# Designing a minibinder against a Variovorax phage-type endonuclease

The binder covers a largely hydrophobic, helical stretch of a phage-type endonuclease from Variovorax, with strand arginines at one end and a short loop at the other. All structures and outcomes here are computed, not measured in an experiment.

Target sequence: MPSTCSPNATAERWPSAVEAGLGCLDAAAAVGRDPFKSPVRLWMEKTERHDLLQPVDPCLVQSAESAAYWNRLLEPIVAAHYALRTGRQVKRTRDVLRHPQHPWMLAHPGREVVGVPDVQLLECRCVGMDAAALWGEGLPGCVRIQMLHRLAVTGAQVIDVVALICGQDLQIHRVERDEVEVSRLIDAEREFWHCVQTDCVPLAGDWAEV

Starting binder: MEEYIKEIDDLIDNFNPKELRFYFRQLKFLSKGYEMLSEEQVEEMIENGQVDELKKKFKEYVEKFLQ

Here is the predicted structure of the unmutated complex.
Amino acid sequence: MPSTCSPNATAERWPSAVEAGLGCLDAAAAVGRDPFKSPVRLWMEKTERHDLLQPVDPCLVQSAESAAYWNRLLEPIVAAHYALRTGRQVKRTRDVLRHPQHPWMLAHPGREVVGVPDVQLLECRCVGMDAAALWGEGLPGCVRIQMLHRLAVTGAQVIDVVALICGQDLQIHRVERDEVEVSRLIDAEREFWHCVQTDCVPLAGDWAEV
Amino acid sequence: MEEYIKEIDDLIDNFNPKELRFYFRQLKFLSKGYEMLSEEQVEEMIENGQVDELKKKFKEYVEKFLQ
């Protein structure tokens, strides 16, 4: 297990919560492949554009209505069902991890699959009506990118994704680490993060369509 | 399995009314084939202050789902 990502970092005058980097949920947006968030929008979030975001108080957005909050309520049920369907045990992790060579890449807590060699991580997702169509032909490309990010940061070889789709179906997908894809992802994310660090709008045009 | 059930029970015990409504809708989708309260009954129980009873029902549903 890599060293903890305990954010003891206060090196920069800013931003604290930030020790600031890209989590797995940012990965597809950062490279222009998130159907719901553009690179420019993500860049505004990461640079804390107060003049553009000021009516929206982050404390209010942390309320029970954020998508991340709602997914957390269901996560244990989805994890339990994975365990039941596969015979595997999973446990919560508690640490925020940081890529050992690219400290701007973060992996927030998730679940580990215990005691088997064929898969190391589990990601649980709840998919609402707005995104359900993306899962119609299997694992969405944007989710695959998010999993590659988590694999890159953690050093794990295999992650399973268990998704509850509109409450109707439970899909389980497997993503295996691919060093070429991971390298390409790191390069693309580094380019995006450079724009954040230099306060330059990311204008590269590869995010045109989803 | 007991570890997952305890984790879920602890979450349910702390639900506010918005969380109860959200969770019920998701449990309905997961519960293909067994009887559950109706959405109207859930709303009525929330309005009548029967929150502890509703939480017990949710725990029962989760256990059935995980069997």

The 67-residue binder lays its first two helices across the target's surface from Tyr69 to Leu84. Helix 1 also reaches the target's Val90, Arg92 and Arg111, while helix 2 extends to its Cys166–Gln168 loop. Every substitution is in the binder, and each variant is built on and compared with the incumbent, the best design so far.

## Ile8Ser and Phe29Glu

Ile8, in helix 1, rests on the target's Pro76 and Ile77, and Phe29, in helix 2, on its Cys166 and Gly167. Ile8Ser with Phe29Glu is expected to weaken binding sharply, so the starting design stays. No reliable bound arrangement emerges. Both substitutions make a hydrophobic contact polar, and their effects cannot be separated here.

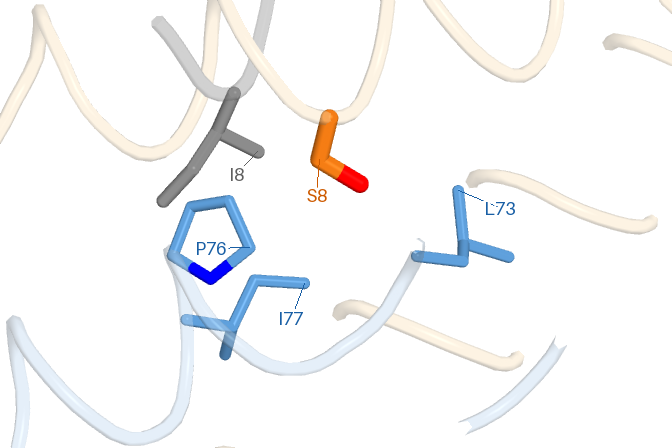
Ile8Ser beside the target's Leu73, Pro76 and Ile77, with the old side chain gray, the new one orange and target residues blue. Dashes in these pictures mark polar contacts in a single prediction; a bond that most other predictions lack is treated as absent in the text.

## Leu66Val and Gln67Arg

Leu66, in helix 4, touches the target's Ala80, while the terminal Gln67 has no lasting contact. The Leu66Val and Gln67Arg variant is predicted to bind much worse and is dropped. Its placement on the target is uncertain. Valine is shorter and less suited to helices than leucine, which may matter, as may the added charge.

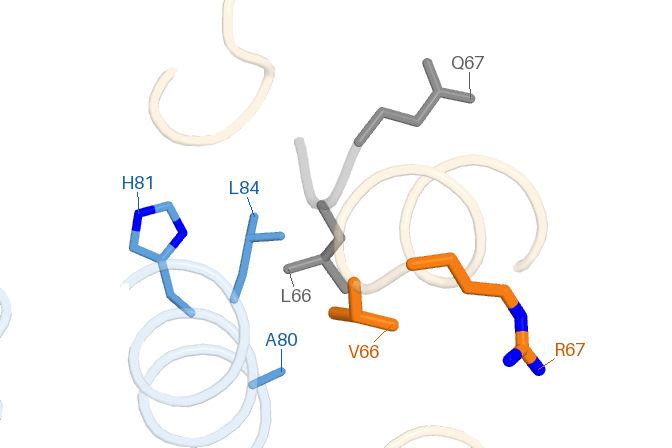
Leu66Val and Gln67Arg with the target's Ala80, His81 and Leu84.

## Tyr4Phe and Phe15Met

Tyr4, in helix 1, lies against the target's Ala80, Ala83 and Val90 and hydrogen-bonds to the Val90 backbone. The loop residue Phe15 touches the target's Leu73. With Tyr4Phe and Phe15Met, the modelled grip tightens, and this variant becomes the incumbent.

Phe4 gives up the hydrogen bond and sits on the target's Ala79, Ala80 and Val90, while Met15 keeps Leu73. A plain ring may suit that nonpolar patch, or flexible methionine may fit the leucine better.

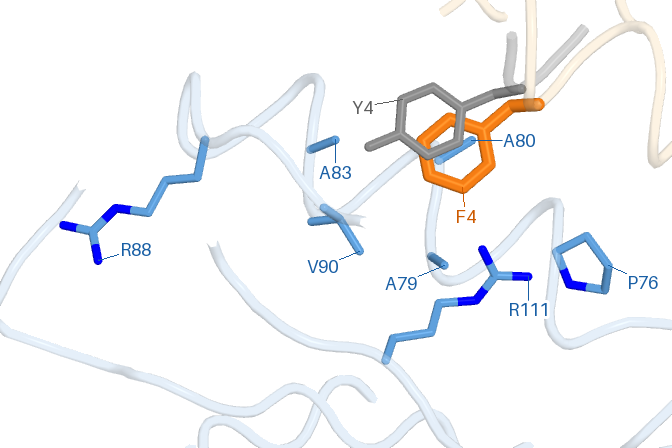
Tyr4Phe among the target's Ala79, Ala80, Ala83 and Val90.

## Phe4His, Glu7Arg and Phe29Arg

Phe4 covers the target's alanine patch, Glu7 forms salt bridges with its Arg92 and Arg111, and Phe29 lies along its Leu164 and Gly167–Asp169. Phe4His, Glu7Arg and Phe29Arg are expected to weaken binding greatly and are not kept. The model finds no dependable complex. An arginine facing two target arginines suggests repulsion, though the other substitutions also sacrifice hydrophobic surface.

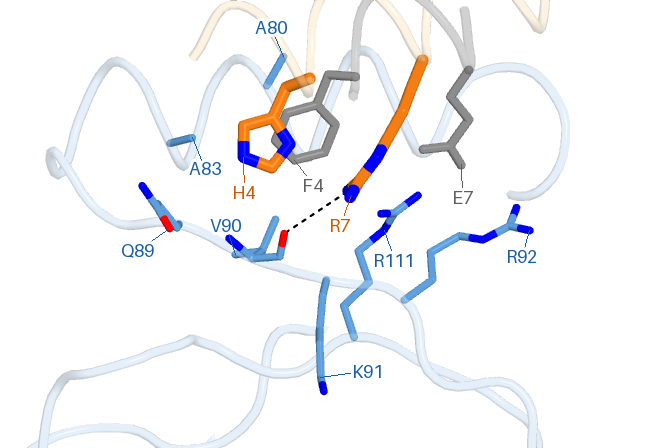
Phe4His and Glu7Arg near the target's Ala80, Val90, Arg92 and Arg111.

## Phe22Gln, Gln26Ser and Leu27Met

In helix 2, Phe22 contacts the target's Trp70 and Leu74, Gln26 touches Leu74 and hydrogen-bonds to the Gly167 backbone, and Leu27 grazes Ile77. The Phe22Gln, Gln26Ser and Leu27Met variant binds far worse in the prediction, and the incumbent stands.

Gln22 retains only the target's Trp70, Ser26 loses the hydrogen bond and merely brushes Leu74 and Leu164, and Met27 remains marginal. Uncovering Leu74 is a likely cost.

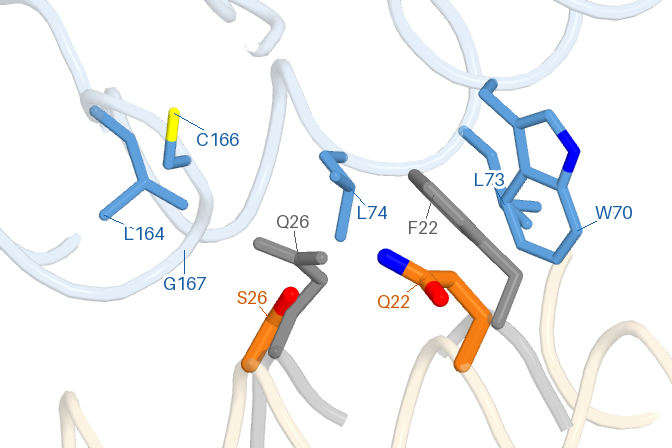
Phe22Gln and Gln26Ser near the target's Trp70, Leu74 and Gly167.

## Phe22Tyr, Phe29Ile and Ser31Gly

Phe22 sits on the target's Trp70 and Leu74, Phe29 lies along the loop around its Gly167, and Ser31 has no steady partner. With Phe22Tyr, Phe29Ile and Ser31Gly, the predicted grip tightens, and all three carry forward.

Tyr22 adds the target's Leu73 to its contacts. Ile29 touches Gly167 and makes a backbone hydrogen bond to Gln168, while Gly31 stays clear of the target. A smaller residue at 29 may let the backbones meet, but no single substitution can take the credit.

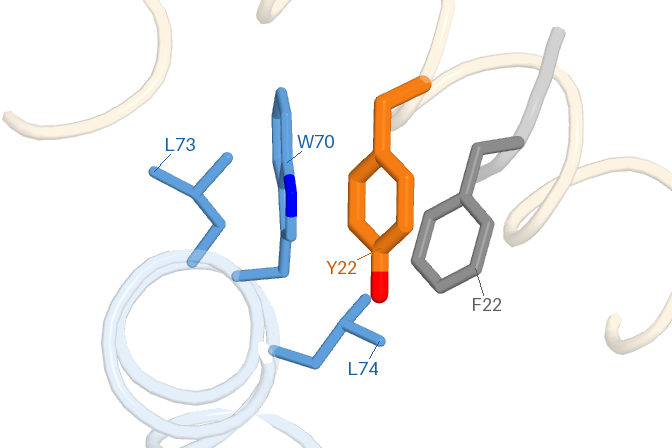
Phe22Tyr with the target's Trp70, Leu73 and Leu74.

## Lys18Ala and Tyr23Leu

In helix 2, Lys18 leans on the target's Trp70, and Tyr23 on its Leu73 and Leu74. Lys18Ala with Tyr23Leu is expected to weaken binding substantially and is set aside.

Ala18 no longer holds a contact, and Leu23 only skims the target's Leu74 and Ile77. The binder's Glu19 also loses a salt bridge to the target's Arg72. The smaller side chains probably leave this hydrophobic surface poorly covered.

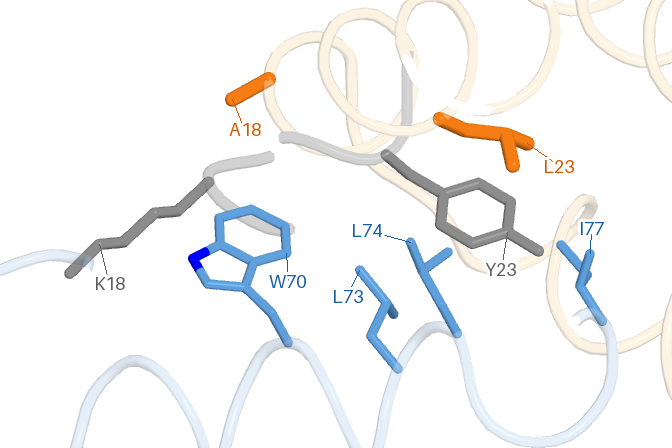
Tyr23Leu and Lys18Ala near the target's Trp70, Leu73, Leu74 and Ile77.

## Tyr22Phe, Leu30Lys and Leu66Lys

Tyr22 spans the target's Trp70, Leu73 and Leu74, Leu30 meets its Ile77 and Gly167, and Leu66 its Ala80. The Tyr22Phe, Leu30Lys and Leu66Lys variant is predicted to bind far worse and is discarded. No trustworthy placement is found. Phenylalanine at 22 has already been accommodated, so the charges introduced at nonpolar contacts are the likelier cause.

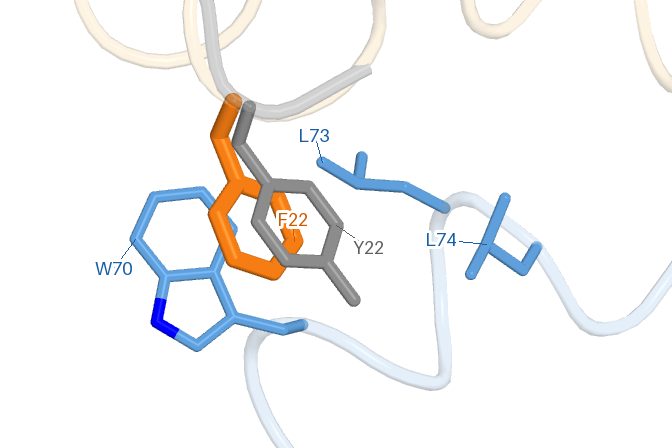
Tyr22Phe, overlaid on the earlier design's pose, with the target's Trp70, Leu73 and Leu74.

## Ile29Glu and Leu30Ile

Ile29 touches the target's Gly167 and bonds through its backbone to Gln168, while Leu30 contacts Ile77 and Gly167. The computed grip of the Ile29Glu and Leu30Ile variant tightens, making it the incumbent.

Glu29 keeps the backbone bond. Ile30 rests on the target's Ile77 and Leu164 and adds its own backbone bond to Gln168, which plausibly secures this end of helix 2. Glutamate at 29 can evidently be accommodated, casting suspicion on Ile8Ser in the first variant, although the surrounding sequence differs.

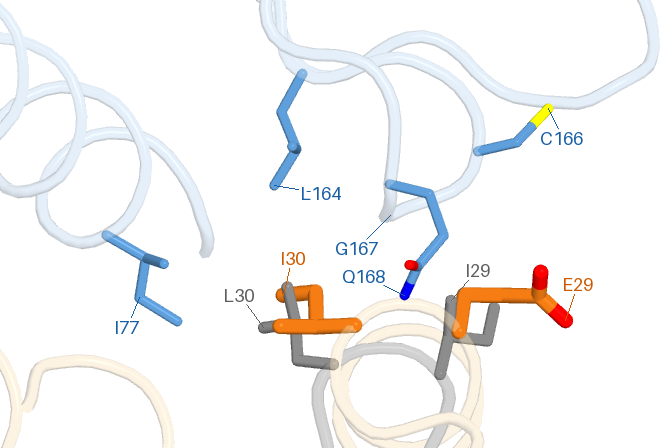
Leu30Ile and Ile29Glu beside the target's Ile77, Leu164, Gly167 and Gln168.

## Gln26Lys, Met45Tyr and Phe58Leu

Gln26 touches the target's Leu74, whereas Met45 in helix 3 and Phe58 in helix 4 make no sustained contact. Gln26Lys, Met45Tyr and Phe58Leu are expected to leave binding about as it is, so the incumbent stays.

Lys26 still meets the target's Leu74, probably through its hydrocarbon stem, and Tyr45 and Leu58 remain off the interface. The binder's Ile30 loses the target's Ile77 at little apparent cost.

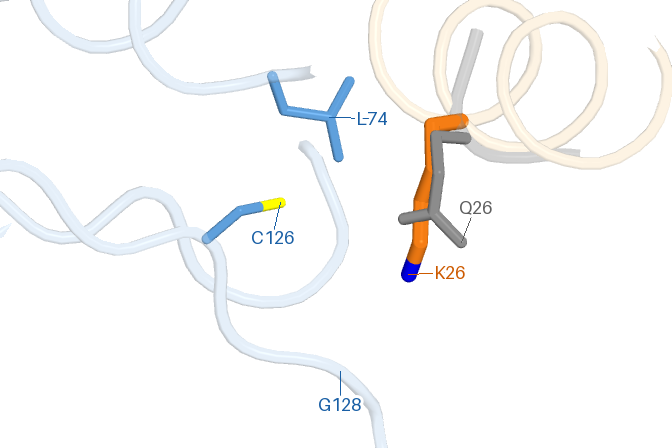
Gln26Lys near the target's Leu74, Cys126 and Gly128.

## Glu7Met, Glu19Ile and Leu27Tyr

Glu7 pairs with the target's Arg92 and Arg111. Glu19, in helix 2, hydrogen-bonds to the target's Tyr69, pairs with Arg72 and touches Trp70 and Leu73, while Leu27 grazes Ile77. The Glu7Met, Glu19Ile and Leu27Tyr variant is modelled as binding much worse and is not retained. Its bound position is unresolved. Removing both acids forfeits their salt bridges, a likely cause, though the bulkier Tyr27 may contribute.

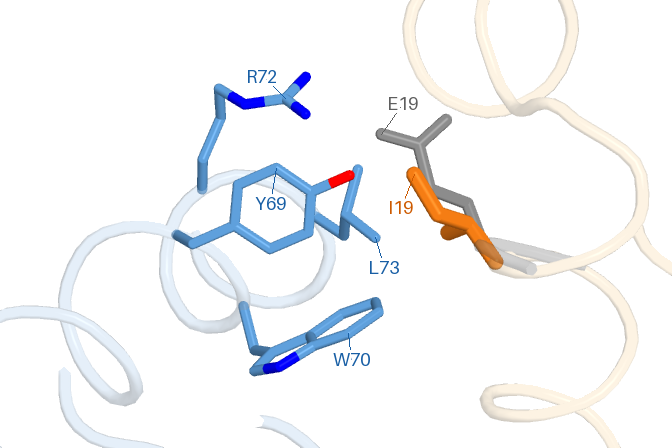
Glu19Ile, overlaid on the earlier design's pose, with the target's Tyr69, Trp70, Arg72 and Leu73.

## Met15Phe, Tyr22Phe and Glu29Phe

Met15 touches the target's Leu73, Tyr22 its Trp70 and Leu74, and Glu29 bonds through its backbone to Gln168. With Met15Phe, Tyr22Phe and Glu29Phe, the predicted grip loosens greatly, and the incumbent holds.

Phe15 and Phe22 keep the same partners, but Phe29 loses the bond and only brushes the target's Gly167 and Gln168. A bulky ring may fit poorly at this loop, though the contacts hardly account for so large a decline.

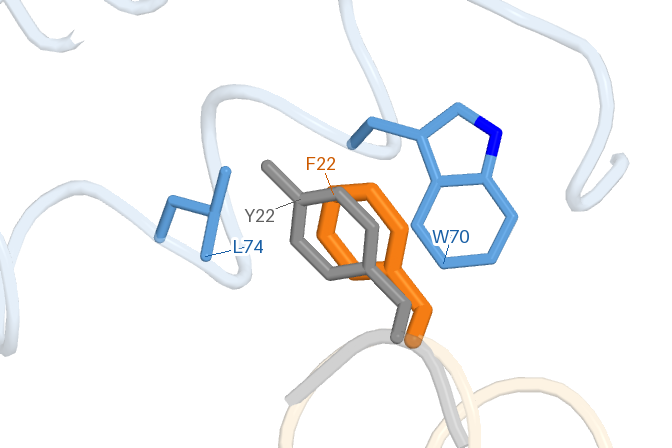
Tyr22Phe beside the target's Trp70 and Leu74, with the old binder overlaid on the new pose.

## Lys18Glu and Gln26Lys

Lys18 rests on the target's Trp70, and Gln26 on its Leu74. Lys18Glu with Gln26Lys is expected to weaken binding severely and is rejected.

Glu18 scarcely reaches the target's Trp70, and Lys26 has no steady contact. The binder's Tyr22 loses the target's Leu74, and both backbone bonds to Gln168 disappear, suggesting that helix 2 sits less snugly. Lys26 was tolerated earlier, so it is not invariably harmful.

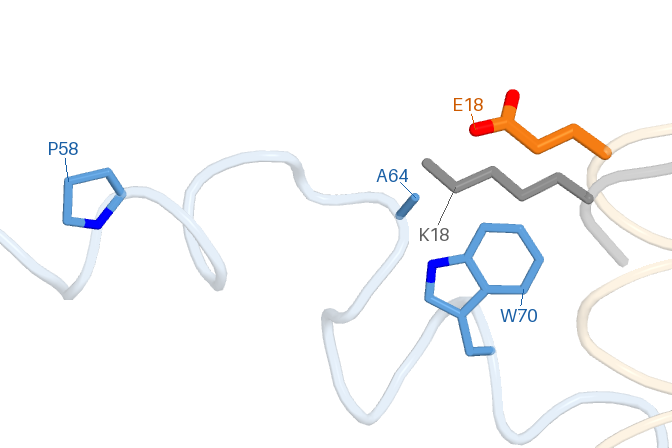
Lys18Glu near the target's Pro58, Ala64 and Trp70.

## Lys18Glu and Lys32Arg

Lys18 contacts the target's Trp70, and Lys32, in the loop after helix 2, grazes its Gln168. The Lys18Glu and Lys32Arg variant is predicted to bind about the same, leaving the incumbent in place.

Glu18 again just skims the target's Trp70, while Arg32 lies against Gln168 and hydrogen-bonds to the Cys166 backbone. Either this offsets a cost of Glu18, or Glu18 costs little unless paired with Lys26.

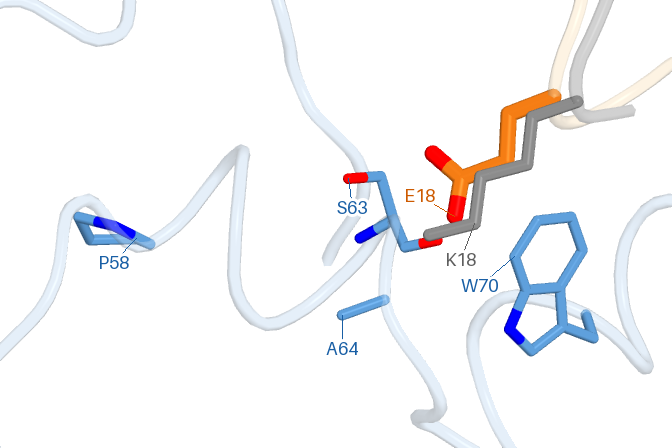
Lys18Glu with the target's Pro58, Ser63, Ala64 and Trp70.

## Phe4Tyr and Ile8Ser

Phe4 covers the target's Ala79, Ala80, Ala83 and Val90, and Ile8 its Pro76 and Ile77. With Phe4Tyr and Ile8Ser, the modelled grip loosens considerably, and neither is kept.

The binder shifts on the target. Tyr4 loses Ala83, Ser8 makes only glancing contacts, and helix 2 gives up contacts too. Both variants carrying Ser8 fare badly, suggesting that serine is too small and polar here, although it is never tested alone.

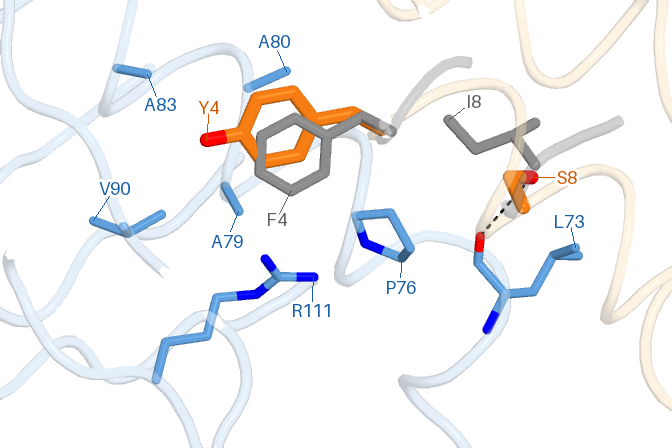
Phe4Tyr and Ile8Ser near the target's Leu73, Pro76, Ala80 and Val90.

## Asn16Val and Glu29Arg

The loop residue Asn16 lightly touches the target's Tyr69, and Glu29 makes its backbone bond to Gln168. Asn16Val with Glu29Arg is expected to weaken binding drastically and goes no further. No convincing complex forms, which the old contacts alone do not explain. Asparagine often stabilizes the start of a helix, a role valine fills poorly, and Arg29 also appeared in an earlier unfavorable variant.

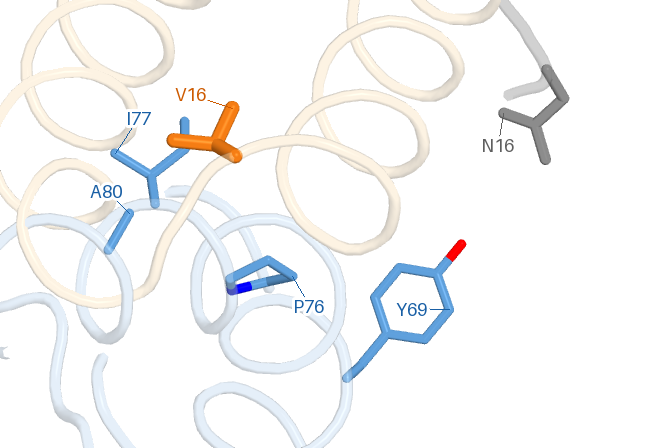
Asn16Val, overlaid on the earlier design's pose, with the target's Tyr69, Pro76, Ile77 and Ala80.

## Glu19Gly, Leu27Pro and Glu29Met

Glu19 engages the target's Tyr69, Trp70, Arg72 and Leu73, Leu27 grazes its Ile77, and Glu29 bonds to its Gln168. The Glu19Gly, Leu27Pro and Glu29Met variant binds far worse in the model, and the incumbent remains. It cannot be placed with confidence. Glycine removes the side chain's interactions, and both glycine and proline may destabilize helix 2.

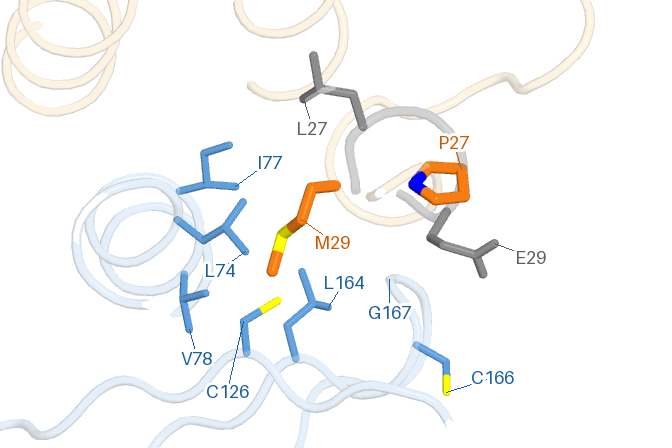
Glu29Met and Leu27Pro, overlaid on the earlier design's pose, near the target's Ile77, Leu164, Cys166 and Gly167.

## The resulting design

The best design is the Ile29Glu and Leu30Ile variant. Relative to the start, it carries Tyr4Phe, Phe15Met, Phe22Tyr, Phe29Glu, Leu30Ile and Ser31Gly. It is predicted to bind far better, with a confidently modelled interface.

Final binder: MEEFIKEIDDLIDNMNPKELRYYFRQLKEIGKGYEMLSEEQVEEMIENGQVDELKKKFKEYVEKFLQ

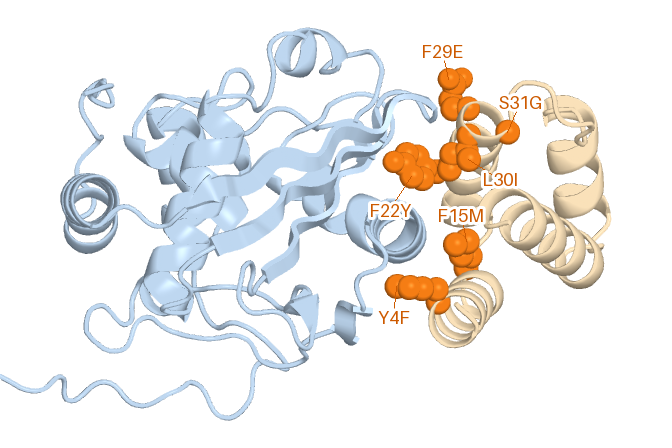
The whole final complex, with the target pale blue, the binder pale orange and side chains that differ from the start as orange spheres.

## What this target wants

Because substitutions come in groups, each preference is an inference. The predictions favor continuous hydrophobic cover: binder Phe4 on the target's alanine patch and Val90, Ile8 on Pro76 and Ile77, Leu11 and Met15 on Leu73, and Leu66 on Ala80. Aromatic rings at binder positions 22 and 23 cover the target's Trp70, Leu73 and Leu74.

They also favor glutamates at binder positions 7 and 19, the first facing the target's Arg92 and Arg111, the second its Arg72 and Tyr69. At the target's loop, the preferred pair is binder Glu29 and Ile30, both bonding through their backbones to Gln168, with the isoleucine against Ile77 and Leu164.

The predictions argue against small or polar replacements for the hydrophobic contacts, loss of either glutamate at 7 or 19, positive charge at 29, 30 or 66, and proline within helix 2.